# Minibinder replacements against a Breznakia GNAT superfamily N-acetyltransferase

The target is a GNAT superfamily N-acetyltransferase from Breznakia.

Target sequence: MHQSQPNVCIYPATSNHKKRLQDICKSWTDKLEAEGSNFNETYIADSLKHKYLPPIKDASKEHHYFMVIEIDKQIVGFFDMYLGYPSHNVAWIGMFLMDQAYQKKSYGTLAMQYIERFVKEKGYCTMQLGVYHTNVKGLSFWIHTGFNHIQKFVHDKETQRNILVLEKQIL

Starting binder: PPPDDEFGSSGWYRDISERKEKKMRKLVEKLDRDILPVLEKAENDEEEILIYVKKFFKEVKKVLKEN

Computed backbone of the complex, before any changes:
């Protein structure tokens, strides 16, 4: 099939996507084991309102993106991103989640190629994210997609959560 | 929990073998044991913790490259 290429689109989420994105969140059945918490009941609704801004003085909703990932006309995932955190030249991925029902080895990797193009078009060449060291499936994915430099380690004694901040340079 | 604590988290599923997953979980357990004494000090030594974390990350990469 010389013409069979997946059609990938990323675009802003709207209230019309709420139910589907909530179902995608529910598909992550072992999140508690991996990260030590479940999704907040209002997570999708709050994200649609751009309520989750980074802890910086001049955080702005204009730099926050809550995006649908669509492959071959199917909504298969979503991500959120803040442009300019933790520093002006960094694009931060706050969440990236693919529906477990649409698992193929390359779908997440393919989606990341489009996300990186979006980031580069916005003028950013550095991406960062946090991944719980206990989220072994997530850690595997991020290393596979080129997030192979540790920027820092964050331990919260109150919650006993350990986060690796990983970095990738995009060319 | 603080309102902005979600900025330390990302979720993904990648299909890895049960063998590799088990090995990675053992590495997680080792890292937790190795850093516990450092974390229990009155003043954390971030550079000492980072040494253990870098070793952990190197071992994870080795596991992921296995056939």
């Amino acid at each position: 099939m010389h013409q069979s290429q997946p059609n990938v689109c990323i675009y802003p989420a709207t209230s019309n996507h709420k139910k589907r994105l909530q179902d995608i969140c529910k598909s992550w059945t072992d999140k508690l084991e991996a990260e030590g918490s479940n999704f907040n009941e209002t997570y999708i609704a709050d994200s649609l309102k751009h309520k989750y801004l980074p802890p910086i003085k001049d955080a702005s909703k204009e730099h926050h993106y809550f995006m649908v990932i669509e492959i071959d006309k199917q909504i298969v995932g979503f991500f959120d991103m803040y442009l300019g955190y933790p520093s002006h030249n960094v694009a931060w991925i706050g969440m990236f989640l693919m529906d477990q029902a649409y698992q193929k080895k390359s779908y997440g990797t393919l989606a990341m190629q489009y996300i990186e193009r979006f980031v580069k078009e916005k003028g950013y060449c550095t991406m960062q994210l946090g991944v719980y060291h206990t989220n072994v499936k997530g850690l595997s994915f991020w290393i596979h997609t080129g997030f192979n430099h540790i920027q820092k380690f964050v331990h919260d004694k109150e919650t006993q959560r350990n986060i690796l901040v990983l970095e990738k340079q995009i060319l | 929990p603080p309102p902005d604590d979600e900025f330390g988290s990302s979720g993904w599923y990648r299909d890895i073998s049960e063998r590799k997953e088990k090995k990675m979980r053992k590495l997680v357990e080792k890292l937790d044991r190795d850093i516990l004494p450092v974390l229990e000090k009155a003043e954390n030594d971030e550079e000492e913790i980072l040494i253990y974390v870098k070793k952990f990350f190197k071992e994870v990469k080795k596991v992921l490259k296995e056939n």

Every structure and binding effect described here is a computational prediction rather than a measurement.

## The N-terminal loop and the helical face

The mutant D4I+L31V+F56N+L64F ranks far worse than the starting design. In the starting binder, loop residue Asp4 has no lasting contact, while helical Leu31 meets target His133, Phe56 meets His133, Leu139 and Leu164, and Leu64 meets Ser140 and Ile143. The mutant cannot be placed reliably on the target. Polar asparagine may suit the largely hydrophobic site of Phe56 poorly, but no single replacement can be blamed.

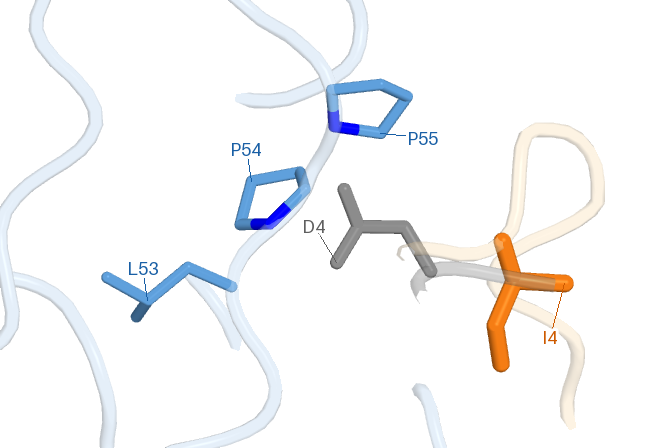
D4I near target Leu53, Pro54 and Pro55, with the old side chain gray, the new one orange and target residues blue. Throughout, dashed lines are the polar contacts of just the one model drawn; some don't hold up in repeat predictions, and the text doesn't count them.

With G8A+S9A, computed binding goes up, and the pair is carried forward. Binder Ala8 rests against target Tyr132, where glycine only grazed Trp92 and Gly130. Binder residue 9 trades a hydrogen bond to target Glu35 for contact with Ile93, Leu129 and Trp142, plus a backbone hydrogen bond with Gly130. The alanines may seat the loop more closely against the target's strands.

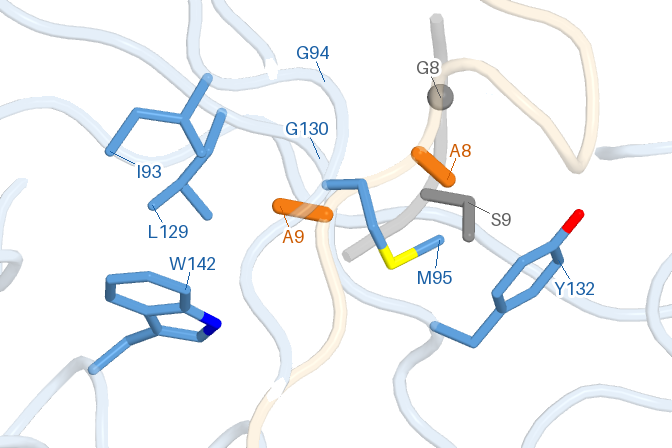
G8A+S9A beside target Ile93, Gly130, Tyr132 and Trp142.

P1F ranks better again and joins the best design so far. The binder's terminal proline offered a backbone hydrogen bond to target Tyr85, whereas phenylalanine lies among Tyr52, Leu53, Pro54, Pro55, Tyr82, Tyr85 and Trp92. Burying an aromatic ring in this patch of rings and nonpolar side chains probably anchors the end of the loop.

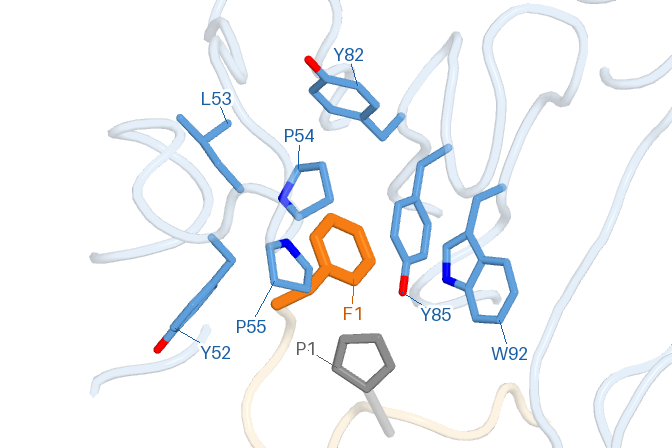
P1F among target Tyr52, Pro54, Tyr85 and Trp92, with the old binder laid onto the new pose.

## The middle of the loop and the first helix

G11S+V28I is inferior by the score and is dropped. In the binder loop, Ser11 hydrogen-bonds to target Gln103, where glycine brushed Phe96 and Phe141. In the first helix, Ile28 keeps valine's contact with target His133 and adds Thr134. These added contacts do not explain the decline.

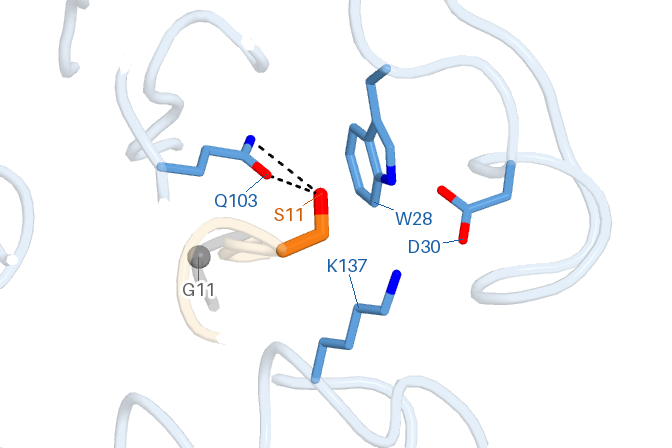
G11S near target Trp28, Gln103 and Lys137, with the old binder laid onto the new pose.

Computed binding goes down sharply with A8Y+M24I+K54M+F56M. The pose shifts, and binder Tyr8 meets target Gly130 and Ile163 instead of Tyr132. On the helices, Met54 draws closer to target Ile150, but Ile24 keeps Val136 while losing Leu139, and Met56 only skims Leu139 and Leu164. Binder Val60 also leaves target Leu139, so looser packing around that leucine is a plausible cause.

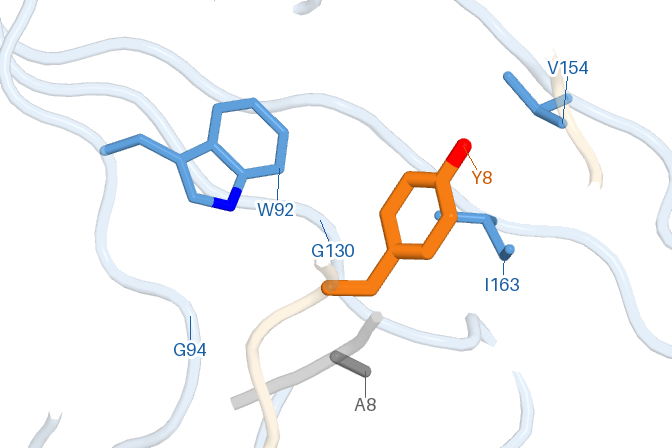
A8Y near target Trp92, Gly130 and Ile163, with the old binder laid onto the new pose.

V28I alone is expected to hurt. Isoleucine again reaches target Thr134 as well as His133, but binder Val60 loses target Leu139. The extra bulk may disturb the seating of the helices, which could also account for the decline with G11S+V28I.

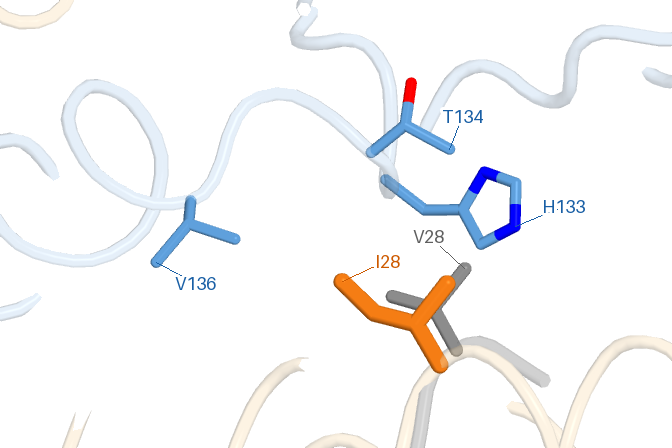
V28I beside target His133, Thr134 and Val136.

G11S alone leaves computed binding about level and is not kept at this point. The binder's serine now lies against target Trp142 rather than bonding to Gln103, suggesting that this part of the loop has no fixed partner.

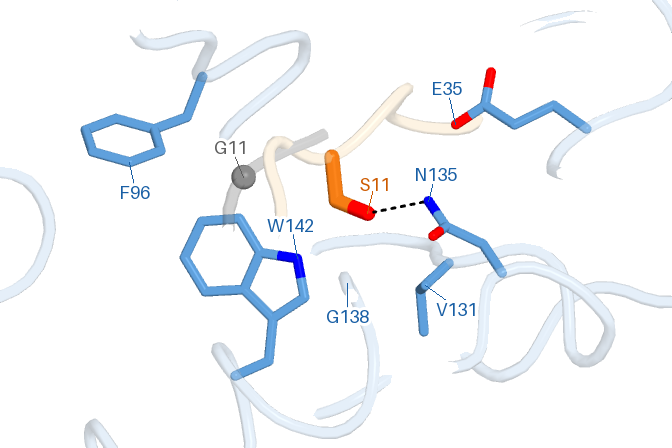
G11S near target Phe96, Asn135 and Trp142, with the old binder laid onto the new pose.

R25E ranks worse than the best design so far. Both side chains only brush target Val136 from the binder's first helix, so direct contacts say little. Arg25 does form a salt bridge with target Glu33 in several other models, including the starting one, and a negative charge may be unwelcome near that glutamate.

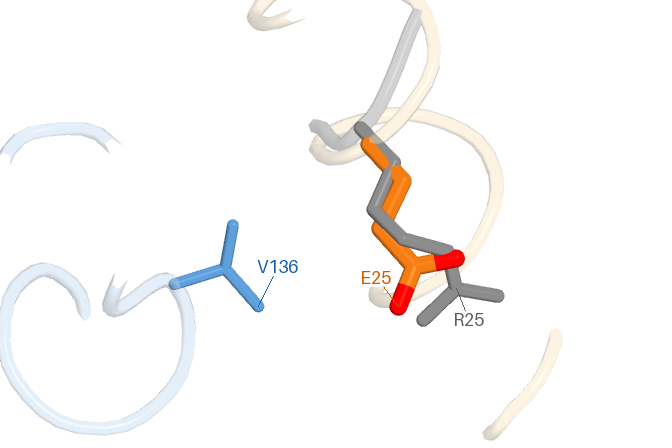
R25E beside target Val136.

## The strand-facing loop and the helix ends

P3I+F7S+A9Y+W12Y is far inferior by the score. In the binder loop, Ser7 gives up phenylalanine's contact with target Trp92, and Tyr9 meets Trp28 without alanine's backbone bond to Gly130. Ile3 gains only a glancing contact with target Tyr52, while Tyr12 settles closer to Phe141. Losing the hold on the target's strands may outweigh these additions.

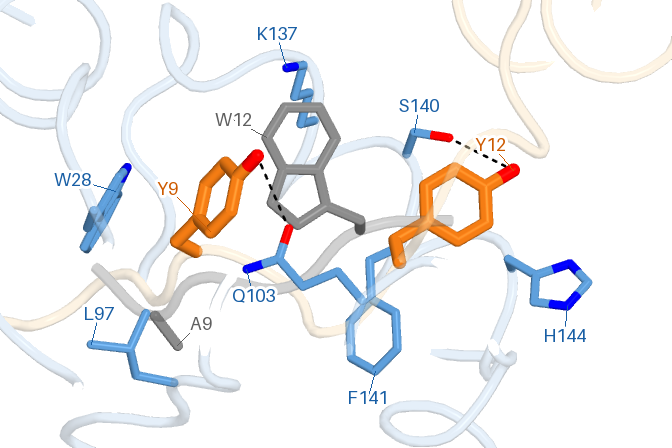
W12Y and A9Y near target Trp28, Gln103 and Phe141.

For F7E+E21A, computed binding also goes down steeply. Binder Glu7 merely grazes target Trp92 and its neighbors, and helical Ala21 loses an already faint contact with Val136 and Lys137. Substituting a charge for the nonpolar ring beside the tryptophan seems the likelier cause, though it is not tested alone.

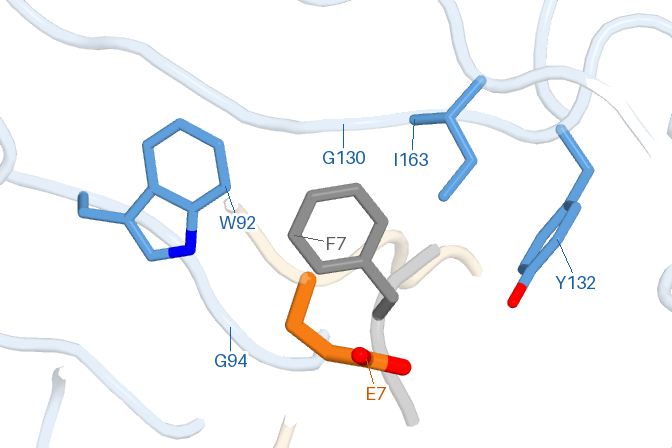
F7E beside target Trp92, Gly130 and Tyr132.

E21M+L39F+V60T+L64S is expected to hurt considerably. Binder Met21 makes fuller contact with target Val136 and Lys137, and Phe39 stays against His155. In the second helix, Thr60 brings a hydroxyl to the site beside target Leu139, while Ser64 hydrogen-bonds to Ser140 but gives up Ile143. These polar replacements may weaken a hydrophobic seam.

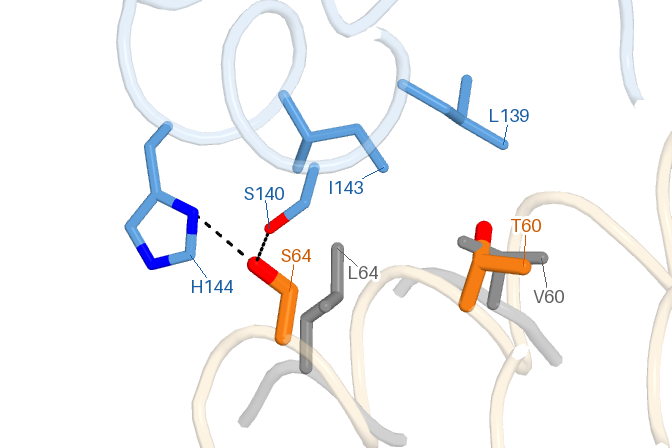
L64S and V60T beside target Leu139, Ser140 and Ile143.

The mutant A9I+I16N ranks worse. Binder Ile9 loses the backbone bond to target Gly130 and only skims nearby residues such as Glu35 and Met95. Further along the loop, Asn16 turns a light contact with target Ser140 into a hydrogen bond. The exchange appears unfavorable, but the contribution of each replacement is unresolved.

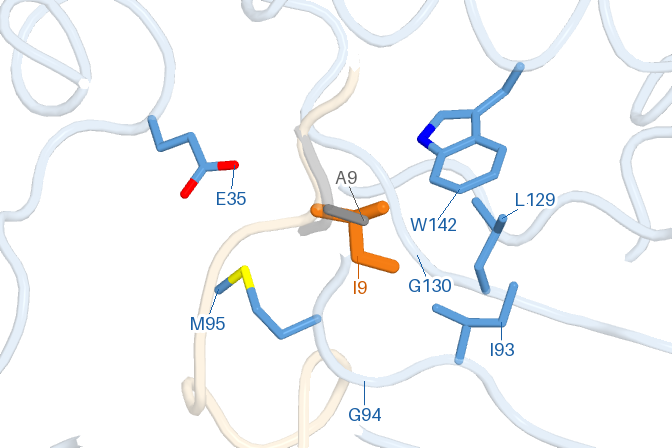
A9I near target Glu35, Met95 and Gly130.

By the score, D5E+A8G+S10A+L64G is inferior. Binder Glu5 remains loosely associated, and Ala10 makes closer contact with target Trp28 and Met95. Gly8 loses alanine's firm contact with target Tyr132, and Gly64 leaves Ser140 and Ile143 altogether. The glycines remove nonpolar surface, and the one at position 64 may also loosen the helix end.

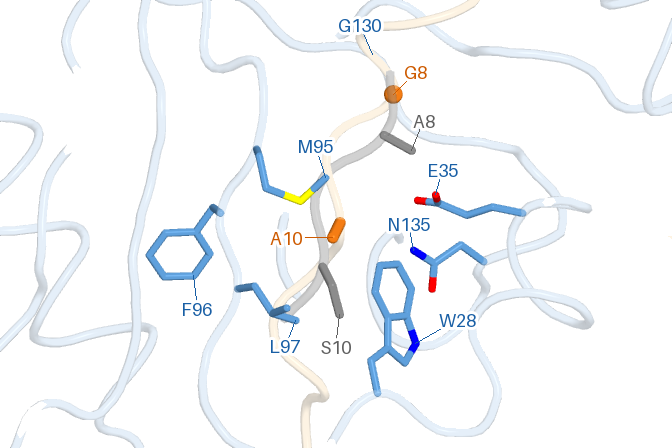
S10A and A8G near target Trp28, Met95 and Gly130.

E6G+G11S+W12A+Y13G is superior by the score and becomes the best design so far. All these binder loop positions make only light contacts before and after: Gly6 is near target Gly94 and Met95, Ser11 near Phe96, Ala12 near Phe96, Met98 and Gln103, and Gly13 near Gln103. Elsewhere, binder Arg25 regains its salt bridge with target Glu33. Shedding large, poorly engaged side chains may let the loop settle, although the gain belongs to the set as a whole.

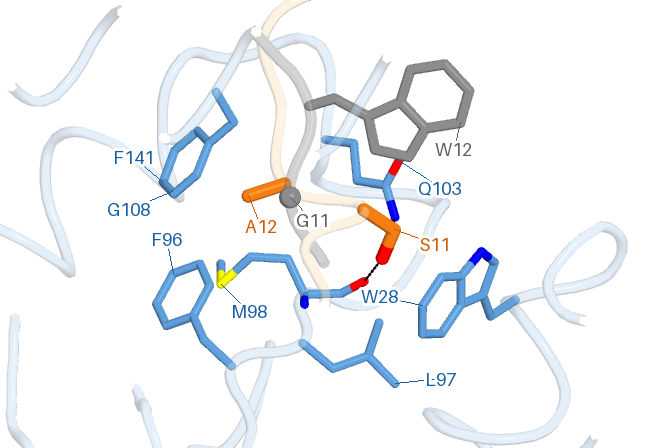
W12A and G11S near target Phe96, Met98 and Gln103.

## The first helix and the adjoining loop

V28L ranks far worse than this updated design. Leucine keeps target His133 but loses Thr134. Although a few contacts appear elsewhere, binder Met24 and Phe56 both part from target Leu139, and the salt bridge to Glu33 disappears. Together with V28I, this suggests that the site has little room beyond valine.

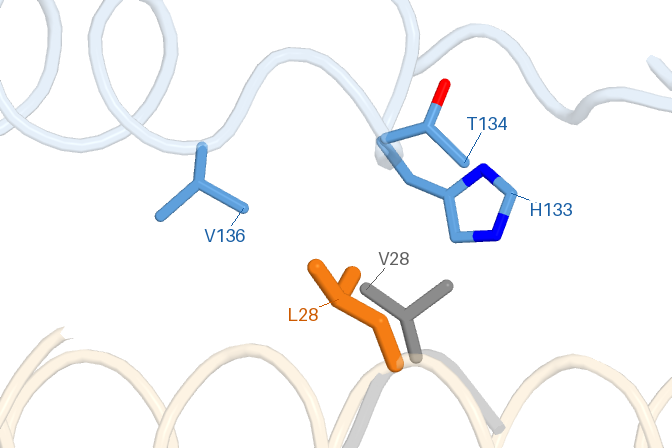
V28L beside target His133, Thr134 and Val136.

R14A is expected to make little difference and is not retained. The binder's loop arginine hydrogen-bonds to target His144, whereas alanine rests against Lys137, Ser140 and Phe141. The salt bridge between binder Arg25 and target Glu33 is also lost, so either these polar links are dispensable or the new contacts compensate.

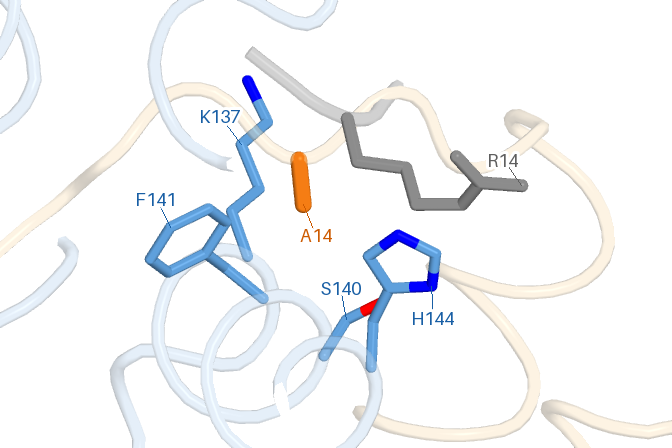
R14A near target Lys137, Ser140, Phe141 and His144.

D15N+L39I ranks about the same and is set aside. In the binder loop, Asn15 exchanges aspartate's contact with target Lys104 for a faint one with Lys105. Helical Ile39 meets target His155 as leucine did, consistent with a site that accepts either aliphatic shape.

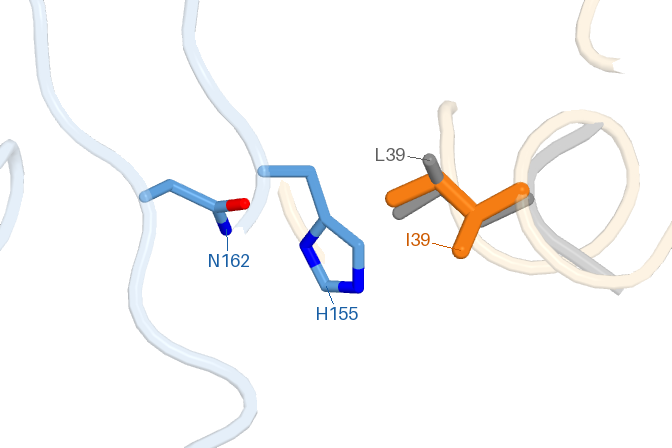
L39I beside target His155 and Asn162.

Computed binding holds roughly steady with A8F, and alanine stays. Binder Ala8 now shares a backbone hydrogen bond with target Gly94, which phenylalanine reduces to a slight touch. The ring finds no firm partner, yet bulk is apparently tolerated here.

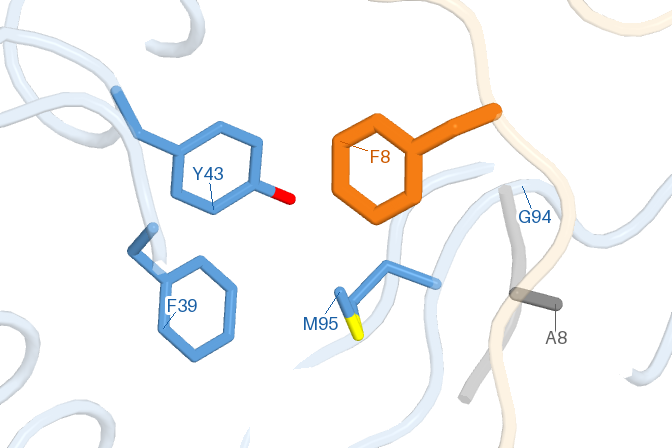
A8F near target Phe39, Tyr43 and Gly94, with the old binder laid onto the new pose.

F7M+A9I+S11R+L50N is about equal by the score and is not adopted. Binder Met7 preserves the nonpolar contacts with target Trp92 and Ile163, Ile9 is as loosely engaged as alanine, and helical position 50 remains out of contact. Binder Arg11 meets target Trp28, forms a salt bridge with Asp30 and hydrogen-bonds to Gln100 and Gln103. It also approaches the positive charge of target Lys137, which may offset those gains.

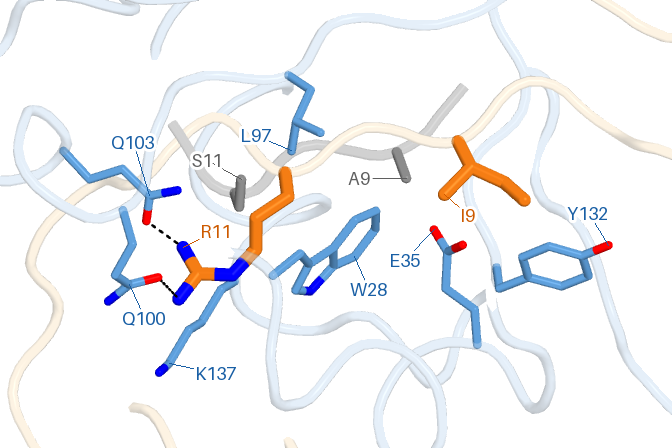
A9I and S11R near target Trp28, Gln100, Gln103 and Lys137.

## The whole interface

The best design overall carries P1F+E6G+G8A+S9A+G11S+W12A+Y13G, all in the N-terminal loop. It ranks far better than the starting design, and its interface is predicted with confidence.

Final binder: FPPDDGFAASSAGRDISERKEKKMRKLVEKLDRDILPVLEKAENDEEEILIYVKKFFKEVKKVLKEN

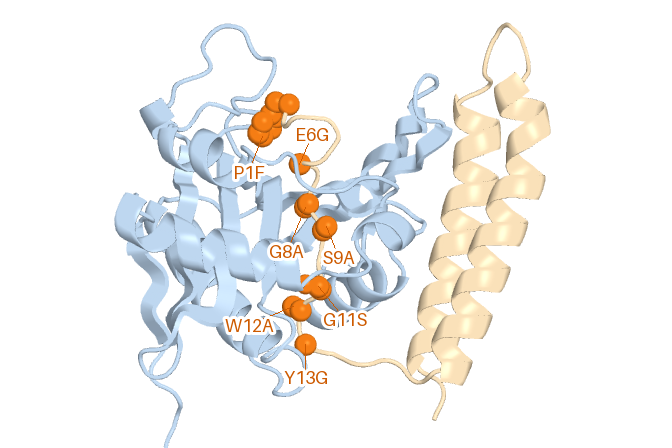
The final complex, with the target pale blue, the binder pale orange and side chains that differ from the start as orange spheres.

In the binder loop, the predictions favor an aromatic residue at position 1, the only gain traced to a single replacement, for the target patch around Tyr52, Pro54, Tyr85 and Trp92. Position 7 appears to need a sizable nonpolar side chain, phenylalanine or methionine, against target Trp92 and Ile163. Small residues at 6, 8, 9 and 11 to 13 are favored in combination, though positions 8, 9 and 11 can accept larger ones.

On the helices, the predictions favor keeping valine at 28 beside target His133 and Thr134, and arginine at 25 near Glu33. The modelled hydrophobic face places binder Met24, Phe56 and Val60 on target Leu139, Phe57 and Leu64 on Ile143, and Ile35, Ile49 and Val53 on Phe153. Binder Asp32 and Lys61 add hydrogen bonds to target His133 and the Asn148 backbone, but neither is varied.

The clearest things to avoid are isoleucine or leucine at 28 and glutamate at 25. Polar residues at 7, 56, 60 or 64 also accompany lower predicted binding, although that evidence comes only from combined replacements.